User: The target is a DNA-binding protein from Flavobacterium.

Target sequence: MTKQGKENKISYIAAIKQLLDPLYVQLERIDGKIKAQNLKASIKYFRNEDLKKIFGLSNNTIIKYRQSGILPYTKLGDIYLYDAAKIEKILIENGQ

Starting antibody Fv, heavy and light chains: VH: QITLKESGPTLVKPTQTLTLTCTVSGFSLTSSHVHWIRQPPGKALEWLGVIRWDDNKHYNAAFMSRLTITKDNSKNQVVLTMNNMDPVDTATYYCARLDFNLLSLAYWGQGTLVTVSS VL: DIQMTQSPSSLSASVGDRVTITCKASQDGVLIIAWYQQKPGKAPKLLIYDIDKRATGVPDRFSGSGYGTDFTFTISSLQPEDIATYFCQQDSDGKITFGQGTKLEIK

Computed backbone of the complex, before any changes:
Amino acid sequence: MTKQGKENKISYIAAIKQLLDPLYVQLERIDGKIKAQNLKASIKYFRNEDLKKIFGLSNNTIIKYRQSGILPYTKLGDIYLYDAAKIEKILIENGQ
Amino acid sequence: QITLKESGPTLVKPTQTLTLTCTVSGFSLTSSHVHWIRQPPGKALEWLGVIRWDDNKHYNAAFMSRLTITKDNSKNQVVLTMNNMDPVDTATYYCARLDFNLLSLAYWGQGTLVTVSS
Amino acid sequence: DIQMTQSPSSLSASVGDRVTITCKASQDGVLIIAWYQQKPGKAPKLLIYDIDKRATGVPDRFSGSGYGTDFTFTISSLQPEDIATYFCQQDSDGKITFGQGTKLEIK
């Protein structure tokens, strides 16, 4: 990859991250608001770290579950977003 | 006990539409993937498509233009519809369930032979 | 889409022989490989899943291995009841591809 190609790729990645950062801030605000209201609603979207933290999945298992279609996802660049309601449904039922 | 059983016509004329029903028991269609696979006599297995637990669908590109898979979760049925049948479509048709722990097709129906002939 | 090239297409061996069947993926990154045994008039039976794990009740003479694009299925000591056609299978994004199959006969 040429120096120009690397700089264009880095700039593109940075622009995508700029778009995603407000979304994550908003997710944190929603989470705090839910806790303050004593709500039991789940987070709207999970990331890979959430799957590891909440459900104990390994990186390798997450990849295999994506490959098999068990974990539906939306990909934005290098970031995977998982609909929390769908993920809780399938992982709770599969864990039974 | 997990079971799958294919049912439908065994003889279809060229140009007609094939409709096969996979009736399942012992598991929920809302927590499983069901695949359709066929096998022409004496030949290899051909994957046709899948309907996933969340109703998302994928089809083999070779059949995509004439293939539809649907399901009815309350009736425990997965339906394969294939338009414009031709004698080369003569095959045994299977439905199979992906085991989410094995990540493989651990449960197959017995298969149904569909002959396409005048 | 990922293609699986299985070889050989047919194989004749004696009881007690070590039998090896291979599948080659057209792309790297295949993590989910399974092997099936199919006897005439029957649906395929899962033998090996996740590259190298035996399904419940499968004799230990059956094994799988592989890395990258090259995957191998082995019968360590062929038995008469092993006459069948064997298929490899990959799953990527919920799209399944089967190998062409290997018809195994006993001399």
């Amino acid at each position: 990859m040429t120096k120009q190609g690397k700089e264009n790729k880095i700039s593109y990645i940075a622009a995508i991250k700029q778009l995603l950062d407000p979304l994550y801030v908003q997710l944190e605000r929603i989470d705090g608001k839910i806790k303050a209201q004593n709500l039991k609603a789940s987070i709207k979207y999970f990331r890979n770290e959430d799957l590891k933290k909440i459900f104990g999945l390994s990186n390798n298992t997450i990849i295999k579950y994506r490959q098999s279609g068990i974990l539906p996802y939306t990909k934005l660049g290098d970031i995977y977003l998982y609909d929390a309601a769908k993920i809780e449904k399938i992982l709770i039922e599969n864990g039974q | 006990q997990i079971t799958l059983k294919e049912s439908g016509p065994t003889l279809v004329k060229p140009t007609q539409t094939l409709t096969l029903t996979c009736t399942v028991s012992g598991f929920s269609l809302t927590s499983s993937h069901v695949h359709w696979i066929r096998q022409p006599p004496g030949k290899a297995l051909e994957w046709l498509g899948v309907i996933r637990w969340d109703d998302n669908k994928h089809y083999n590109a070779a059949f995509m233009s004439r293939l539809t898979i649907t399901k009815d979760n309350s009736k425990n049925q997965v339906v394969l519809t294939m338009n414009n049948m031709d004698p080369v479509d003569t095959a045994t048709y299977y439905c199979a369930r992906l085991d989410f722990n094995l990540l493989s097709l651990a449960y197959w129906g017995q298969g149904t032979l569909v002959t396409v002939s005048s | 889409d990922i293609q699986m090239t299985q070889s050989p297409s047919s194989l004749s061996a004696s009881v007690g022989d070590r039998v090896t069947i291979t599948c080659k993926a057209s792309q790297d990154g295949v993590l989910i490989i399974a092997w099936y045994q199919q006897k005439p008039g029957k649906a395929p039976k899962l033998l090996i899943y996740d590259i190298d794990k035996r399904a419940t009740g499968v004799p230990d003479r059956f094994s799988g291995s592989g890395y990258g694009t090259d995957f191998t299925f082995t019968i360590s000591s062929l038995q008469p009841e092993d006459i069948a056609t064997y298929f490899c299978q990959q799953d990527s994004d919920g799209k399944i591809t089967f190998g062409q199959g290997t018809k195994l006969e006993i001399k």

Model: Every structure and binding outcome here is a prediction from a modelled interface, not a measurement.

User: Numbering each chain sequentially, if you tried heavy tryptophan 53 to leucine, what would you anticipate for binding?

Model: A predicted decline. Trp53, in CDR-H2, hydrogen-bonds to the backbone of target Ile70 and rests against Pro72, Lys86 and Ile90. The leucine variant cannot be placed reliably, but a smaller side chain with no hydrogen-bond donor probably cannot do both jobs. The starting design remains the current lead.

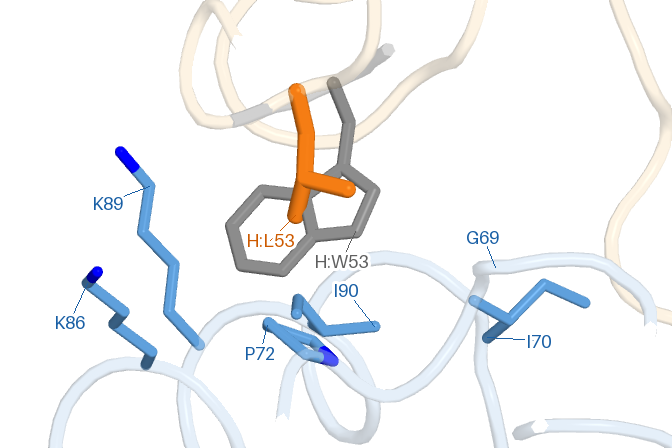
Heavy tryptophan 53 to leucine, with the old side chain gray, the new one orange, and target residues including Ile70, Pro72, Lys86 and Ile90 blue. Each close-up shows one of several predicted models, with close polar atoms joined by dashes; some don't hold up in repeat predictions, and the text doesn't count them.

User: After heavy serine 31 to asparagine, does binding go down?

Model: No, it is predicted to stay about level. Ser31, in CDR-H1, sits against target Glu93, whereas asparagine only grazes Ile90, Glu93 and Asn94. Heavy His33 picks up contact with target Gly69, but there is no clear net benefit, and the swap is not kept.

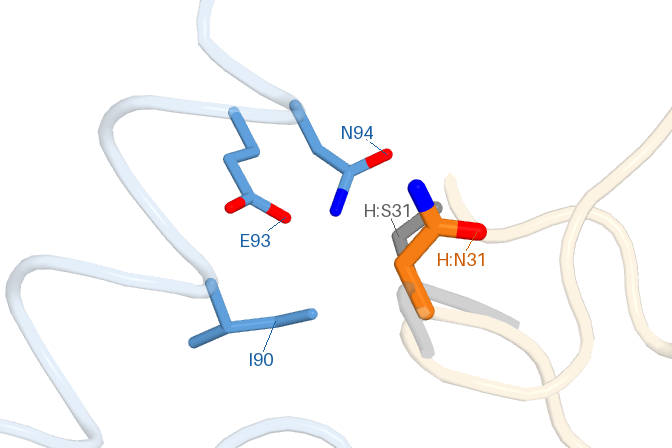
Heavy serine 31 to asparagine, beside target Ile90, Glu93 and Asn94.

User: Choose one label for heavy leucine 98 to valine: beneficial, detrimental or neutral.

Model: Neutral, by prediction. Leu98, in CDR-H3, only brushes target Ser68, so there seems little to lose when the shorter valine makes no lasting contact. Heavy Ser31 also slips away from target Glu93, without evident cost. The current lead keeps leucine.

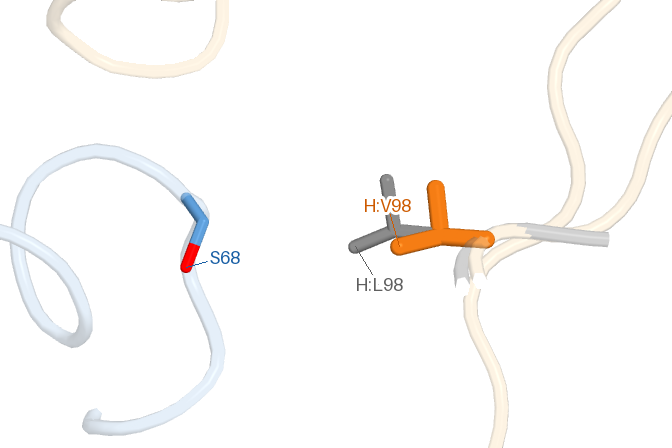
Heavy leucine 98 to valine, near target Ser68.

User: Is light aspartate 50 to tryptophan bad news for binding?

Model: Yes, predicted binding suffers badly. Asp50, in CDR-L2, forms a salt bridge with Lys64 on a target helix. Tryptophan removes the negative charge and adds a bulky ring. Either could be responsible, and the variant has no dependable structure to tell them apart. Aspartate stays.

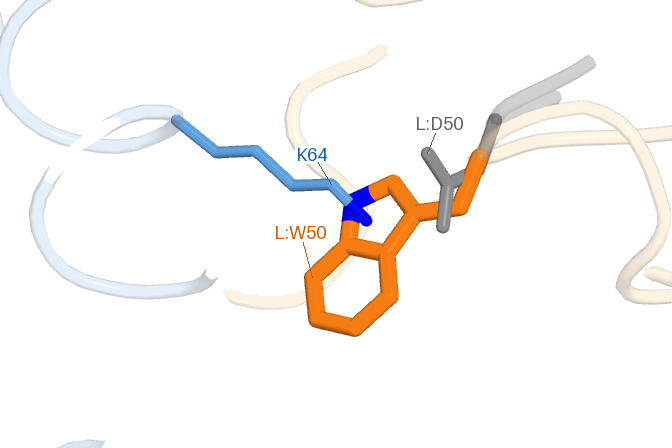
Light aspartate 50 to tryptophan, with target Lys64.

User: What would you expect from heavy tryptophan 53 to serine?

Model: Weaker computed binding, so the swap is dropped. How this variant sits on the target is uncertain. Serine can donate a hydrogen bond, but it is probably too short to reach the target's Ile70 backbone or to cover Pro72, Lys86 and Ile90 as the indole ring does.

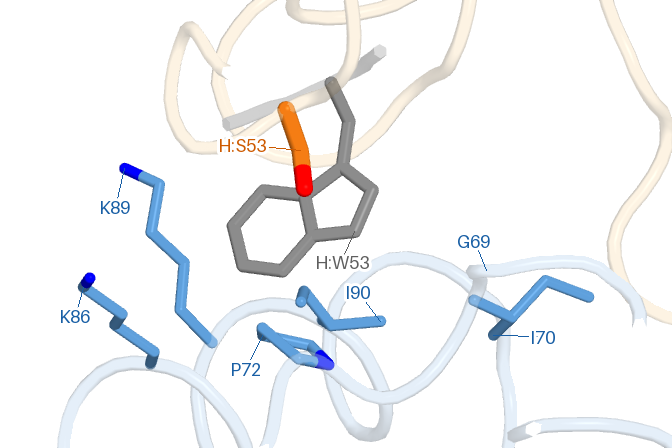
Heavy tryptophan 53 to serine, facing target Ile70, Pro72, Lys86 and Ile90.

User: Does binding drop with heavy tryptophan 53 to methionine?

Model: Yes, it is predicted to drop, and no clear binding arrangement emerges. Methionine is long and hydrophobic, but lacks both the flat ring and the NH that bonds to target Ile70. Taken with leucine, this suggests that hydrophobicity alone is not enough here. The current lead is unchanged.

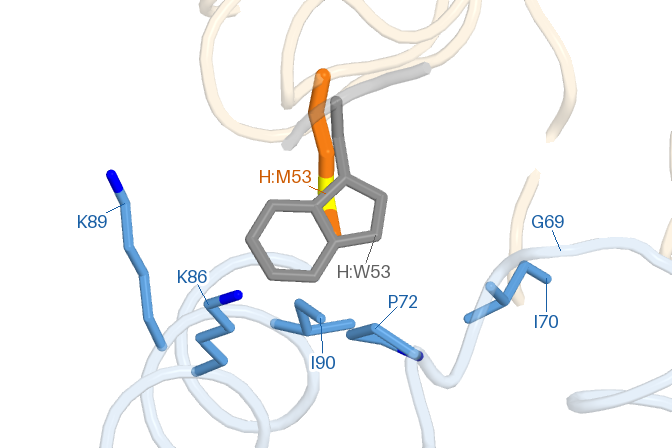
Heavy tryptophan 53 to methionine, near target Ile70, Pro72, Lys86 and Ile90.

User: Is heavy serine 31 to arginine beneficial, detrimental or neutral?

Model: Beneficial in the predictions. Where serine touches target Glu93, arginine lies against Asn94 and hydrogen-bonds to it. Its long reach and several donor groups plausibly let it engage the target's C-terminal end, which the shorter asparagine only skims. The Arg31 variant becomes the current lead.

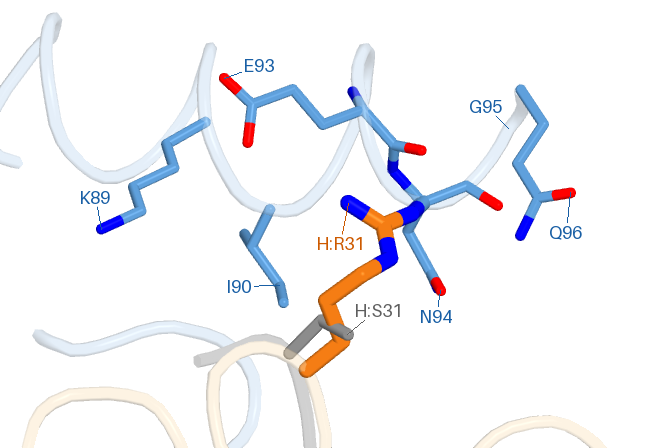
Heavy serine 31 to arginine, alongside target Lys89, Ile90, Glu93 and Asn94.

User: Does heavy leucine 103 to tryptophan spell trouble?

Model: Yes, modelled binding falls sharply. Leu103, in CDR-H3, nestles against Lys64 and Tyr65 on the target helix. The variant's own contacts are unresolved, but a likely reading is that a space suited to leucine cannot take a rigid double ring. The swap is discarded.

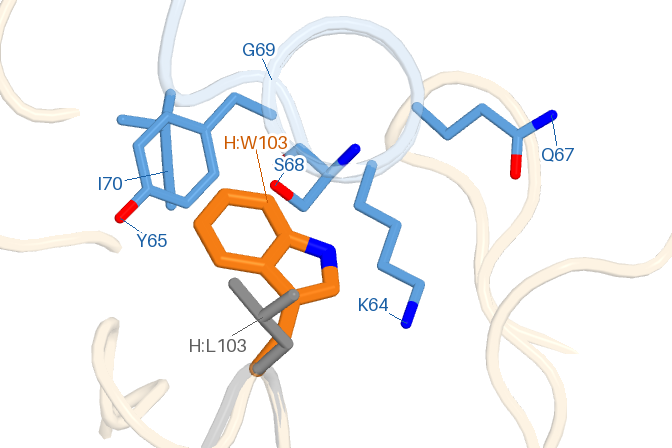
Heavy leucine 103 to tryptophan, laid onto the earlier design's pose, with target Lys64, Tyr65, Ser68 and Ile70.

User: If this round tries heavy histidine 33 to tyrosine, what do you anticipate?

Model: A large predicted decline. His33, in CDR-H1, hydrogen-bonds to the backbone of target Ser68 and Gly69 and lies against Gly69, where the helix gives way to a loop. Tyrosine may be too long for such a close approach to the main chain, though there is no trustworthy pose to confirm it. Histidine stays.

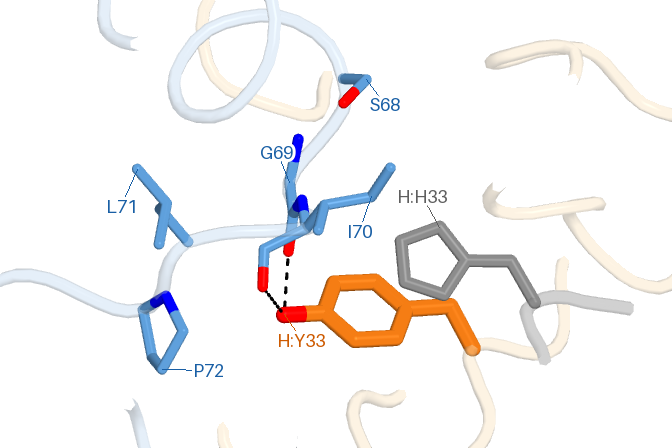
Heavy histidine 33 to tyrosine, by target Ser68, Gly69, Ile70 and Pro72.

User: After heavy leucine 98 to isoleucine, does binding go down?

Model: Yes, computed binding goes down, and the variant's placement is uncertain. Leucine has only a glancing contact with target Ser68, and valine, which branches at the same carbon as isoleucine, is tolerated. The contacts do not explain this result. Leucine is retained.

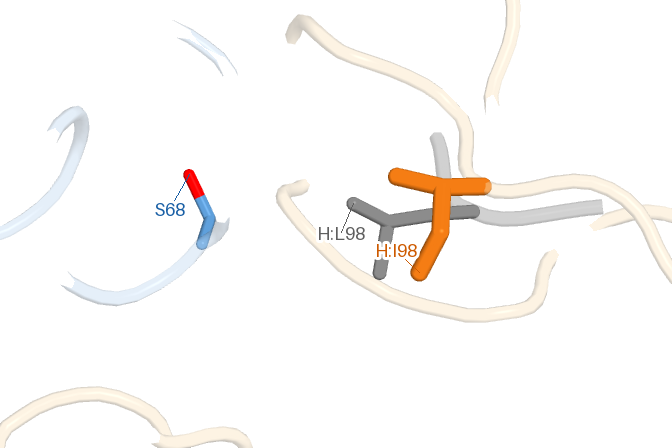
Heavy leucine 98 to isoleucine, near target Ser68.

User: Pick a label for light aspartate 91 to leucine: beneficial, detrimental or neutral.

Model: Beneficial, as modelled. Asp91, in CDR-L3, hardly reaches target Gln67 and Ser68, while leucine settles against Ser68. Replacing a charge that has no target partner with a nonpolar group may make this spot easier to bury. Heavy His33 also shifts, giving up its hydrogen bonds to target Ser68 and Gly69 and gaining contact with Ile70. Leu91 joins heavy Arg31 in the current lead.

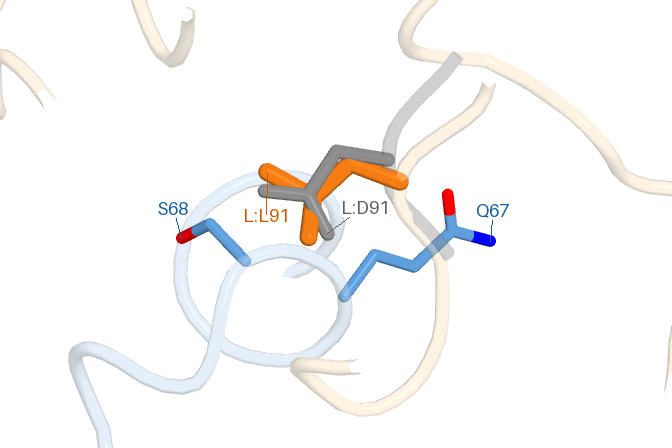
Light aspartate 91 to leucine, beside target Gln67 and Ser68.

User: Is light isoleucine 32 to phenylalanine bad news?

Model: Yes, binding is predicted to suffer greatly. In the current lead, Ile32 of CDR-L1 fits against target Lys64 and Ser68. Phenylalanine is also hydrophobic, so its size and shape are the likelier problem against this helix, although the variant cannot be positioned with confidence. It is not carried forward.

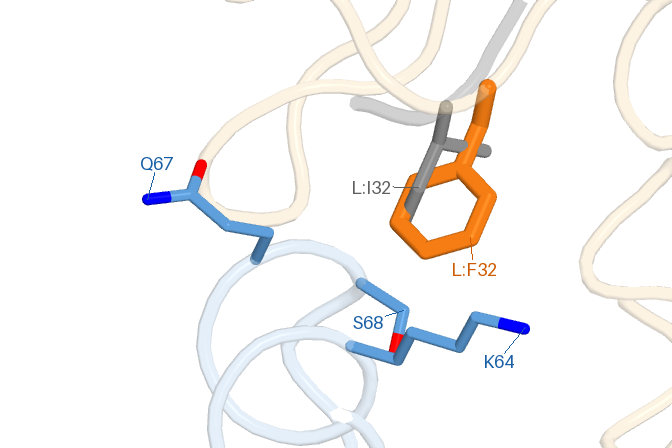
Light isoleucine 32 to phenylalanine, with target Lys64, Gln67 and Ser68.

User: What outcome would you expect for heavy histidine 33 to phenylalanine?

Model: A steep decline in predicted binding, with no reliable structure. In the current lead, His33 touches target Gly69 and Ile70 without its earlier hydrogen bonds, so losing those bonds is unlikely to be the whole explanation. Since tyrosine also fares badly, the site seems to need a small polar ring. His33 remains.

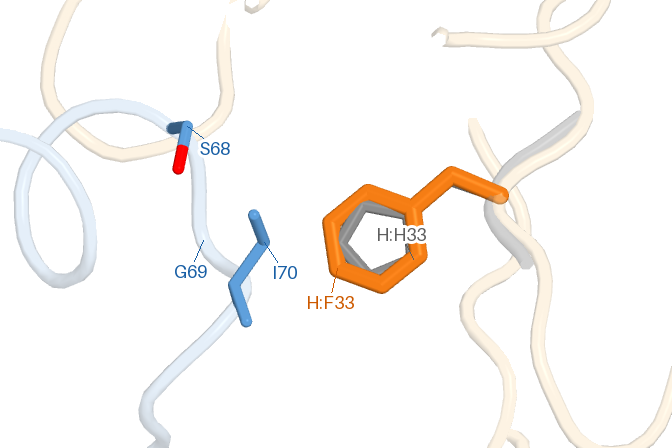
Heavy histidine 33 to phenylalanine, superimposed on the earlier design's pose, with target Ser68, Gly69 and Ile70.

User: Does binding fall with heavy leucine 103 to isoleucine?

Model: No, it is expected to hold about level. Leucine leans on target Lys64 in the current lead, and isoleucine leans on Tyr65 instead. An aliphatic side chain of equal size apparently trades one neighbour for another, which fits the idea that tryptophan is too bulky. The swap is not adopted.

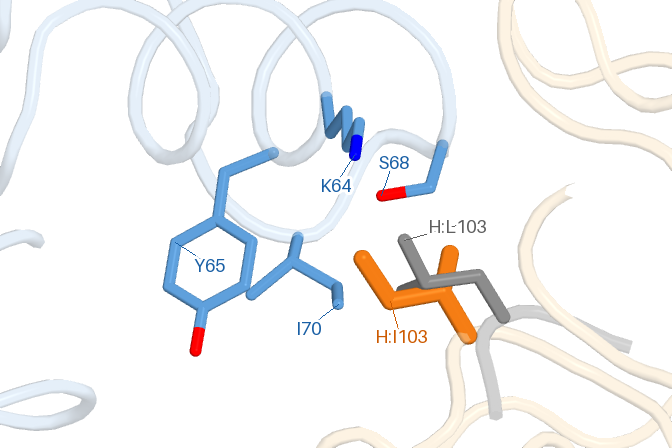
Heavy leucine 103 to isoleucine, among target Lys64, Tyr65, Ser68 and Ile70.

User: Beneficial, detrimental or neutral: heavy aspartate 54 to glutamate?

Model: Neutral, according to the prediction. Asp54, in CDR-H2, forms a salt bridge with target Lys86 in the current lead. The longer glutamate rests against Pro72 instead, while light Ser92 gains a hydrogen bond to target Gln67. These gains may offset the lost bridge. Aspartate is kept.

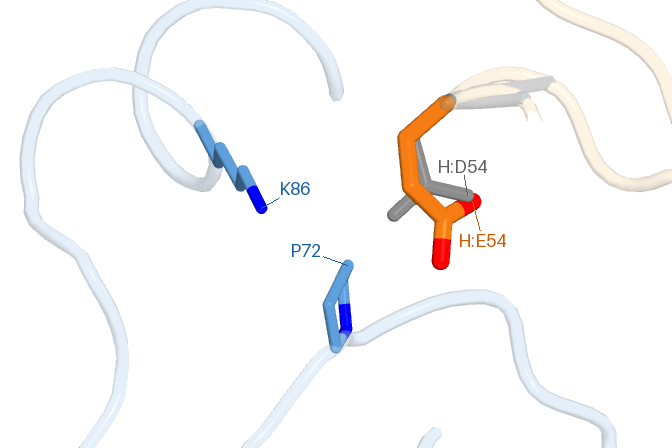
Heavy aspartate 54 to glutamate, near target Pro72 and Lys86.

User: Does heavy tryptophan 53 to isoleucine hurt binding?

Model: Yes, the predicted loss is large. Trp53 now covers target Lys89 as well as Pro72, Lys86 and Ile90, and still bonds to the Ile70 backbone. Isoleucine yields no convincing pose. Like the other replacements here, it presumably cannot match that combination of broad surface and well-placed donor. Tryptophan stays.

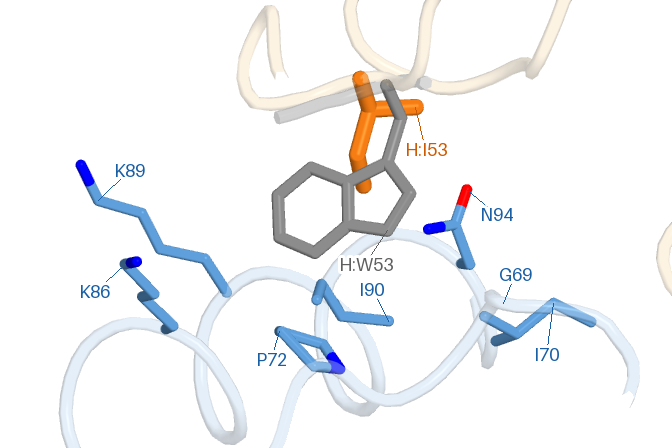
Heavy tryptophan 53 to isoleucine, facing target Ile70, Pro72, Lys86, Lys89 and Ile90.

User: What do you anticipate from a round with heavy arginine 52 to histidine?

Model: A predicted improvement. Both side chains at this CDR-H2 position lie against target Gly69, so the benefit may be indirect. Heavy His33 regains its hydrogen bonds to the backbone of target Ser68 and Gly69 and lets go of Ile70. The more compact His52 perhaps gives it room to do so. This variant becomes the current lead.

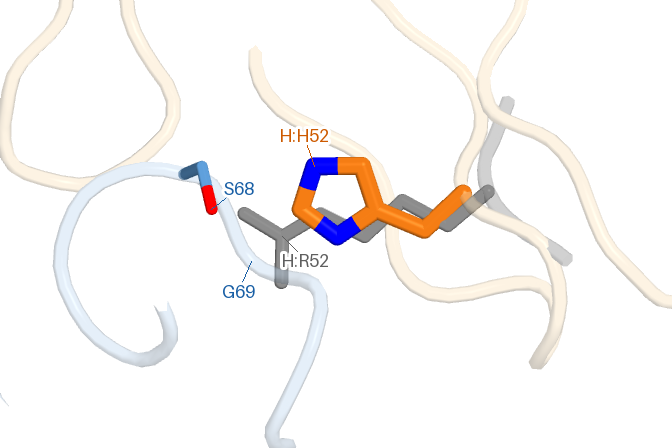
Heavy arginine 52 to histidine, beside target Ser68 and Gly69.

User: After light aspartate 93 to serine, does binding go down?

Model: No, computed binding stays about the same. Asp93, in CDR-L3, hydrogen-bonds to target Gln67 through its backbone. Serine keeps the bond between the two main chains, though a further backbone bond to Gln67 disappears. The side chain probably matters little to this pairing, and the current lead stands.

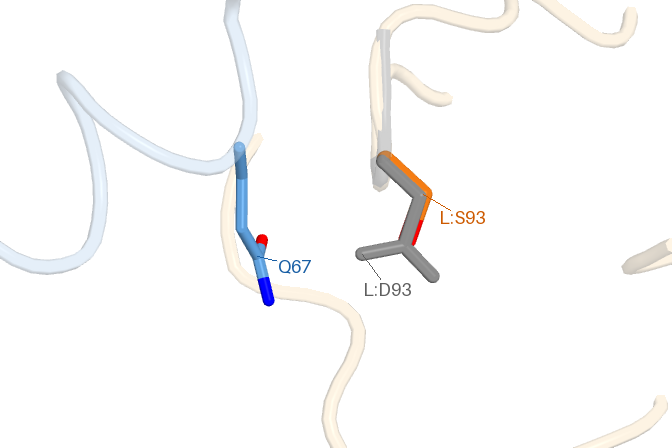
Light aspartate 93 to serine, with target Gln67.

User: Which design ranks best overall?

Model: The one combining heavy serine 31 to arginine, heavy arginine 52 to histidine and light aspartate 91 to leucine. Its predicted binding is far better than the starting design's, with moderate confidence in the modelled interface.

Its sequence is: VH: QITLKESGPTLVKPTQTLTLTCTVSGFSLTRSHVHWIRQPPGKALEWLGVIHWDDNKHYNAAFMSRLTITKDNSKNQVVLTMNNMDPVDTATYYCARLDFNLLSLAYWGQGTLVTVSS VL: DIQMTQSPSSLSASVGDRVTITCKASQDGVLIIAWYQQKPGKAPKLLIYDIDKRATGVPDRFSGSGYGTDFTFTISSLQPEDIATYFCQQLSDGKITFGQGTKLEIK

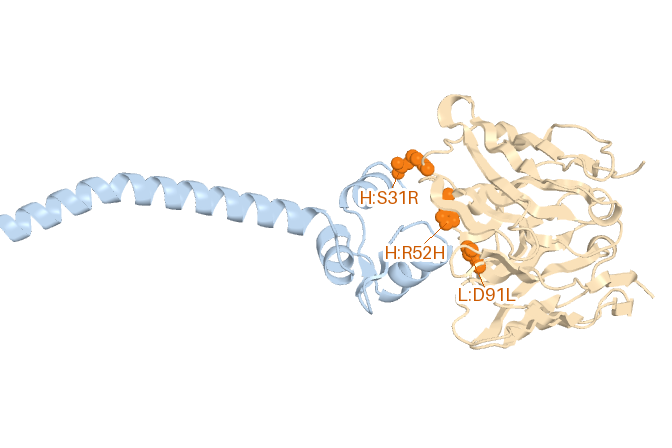
The whole final complex, with the target pale blue, the binder pale orange and the side chains that differ from the start as orange spheres.

User: What does this target want from a binder?

Model: The predictions favor a binder that covers the target helix from Ile63 to Ser68, the following loop through Pro72, and the helix bearing Lys86, Lys89 and Ile90.

On the heavy chain, they favor tryptophan at 53 to span loop and helix while bonding to the target backbone, and compact histidines at 33 and 52 beside target Gly69. Position 31 appears to suit a long hydrogen-bond donor, though its partner varies: in the final model, Arg31 bonds to the backbone of target Lys89 and Ile90 and touches Glu93. Position 103 takes leucine or isoleucine. Heavy Phe100 covers target Ile70 and Ile90, but no round tests it.

On the light chain, they favor aspartate at 50 opposite target Lys64, isoleucine at 32 against the same lysine, and leucine at 91 against target Ser68. Light Leu31, also untested, lies on target Ile63 and Lys64, while the backbone of light 93 and 94 holds target Gln67.

Heavy 54 and light 93 each tolerate the one alternative tried. The predictions argue against shrinking heavy Trp53, trading light Asp50 for a bulky uncharged residue, or putting larger aromatic rings at heavy 33, heavy 103 or light 32.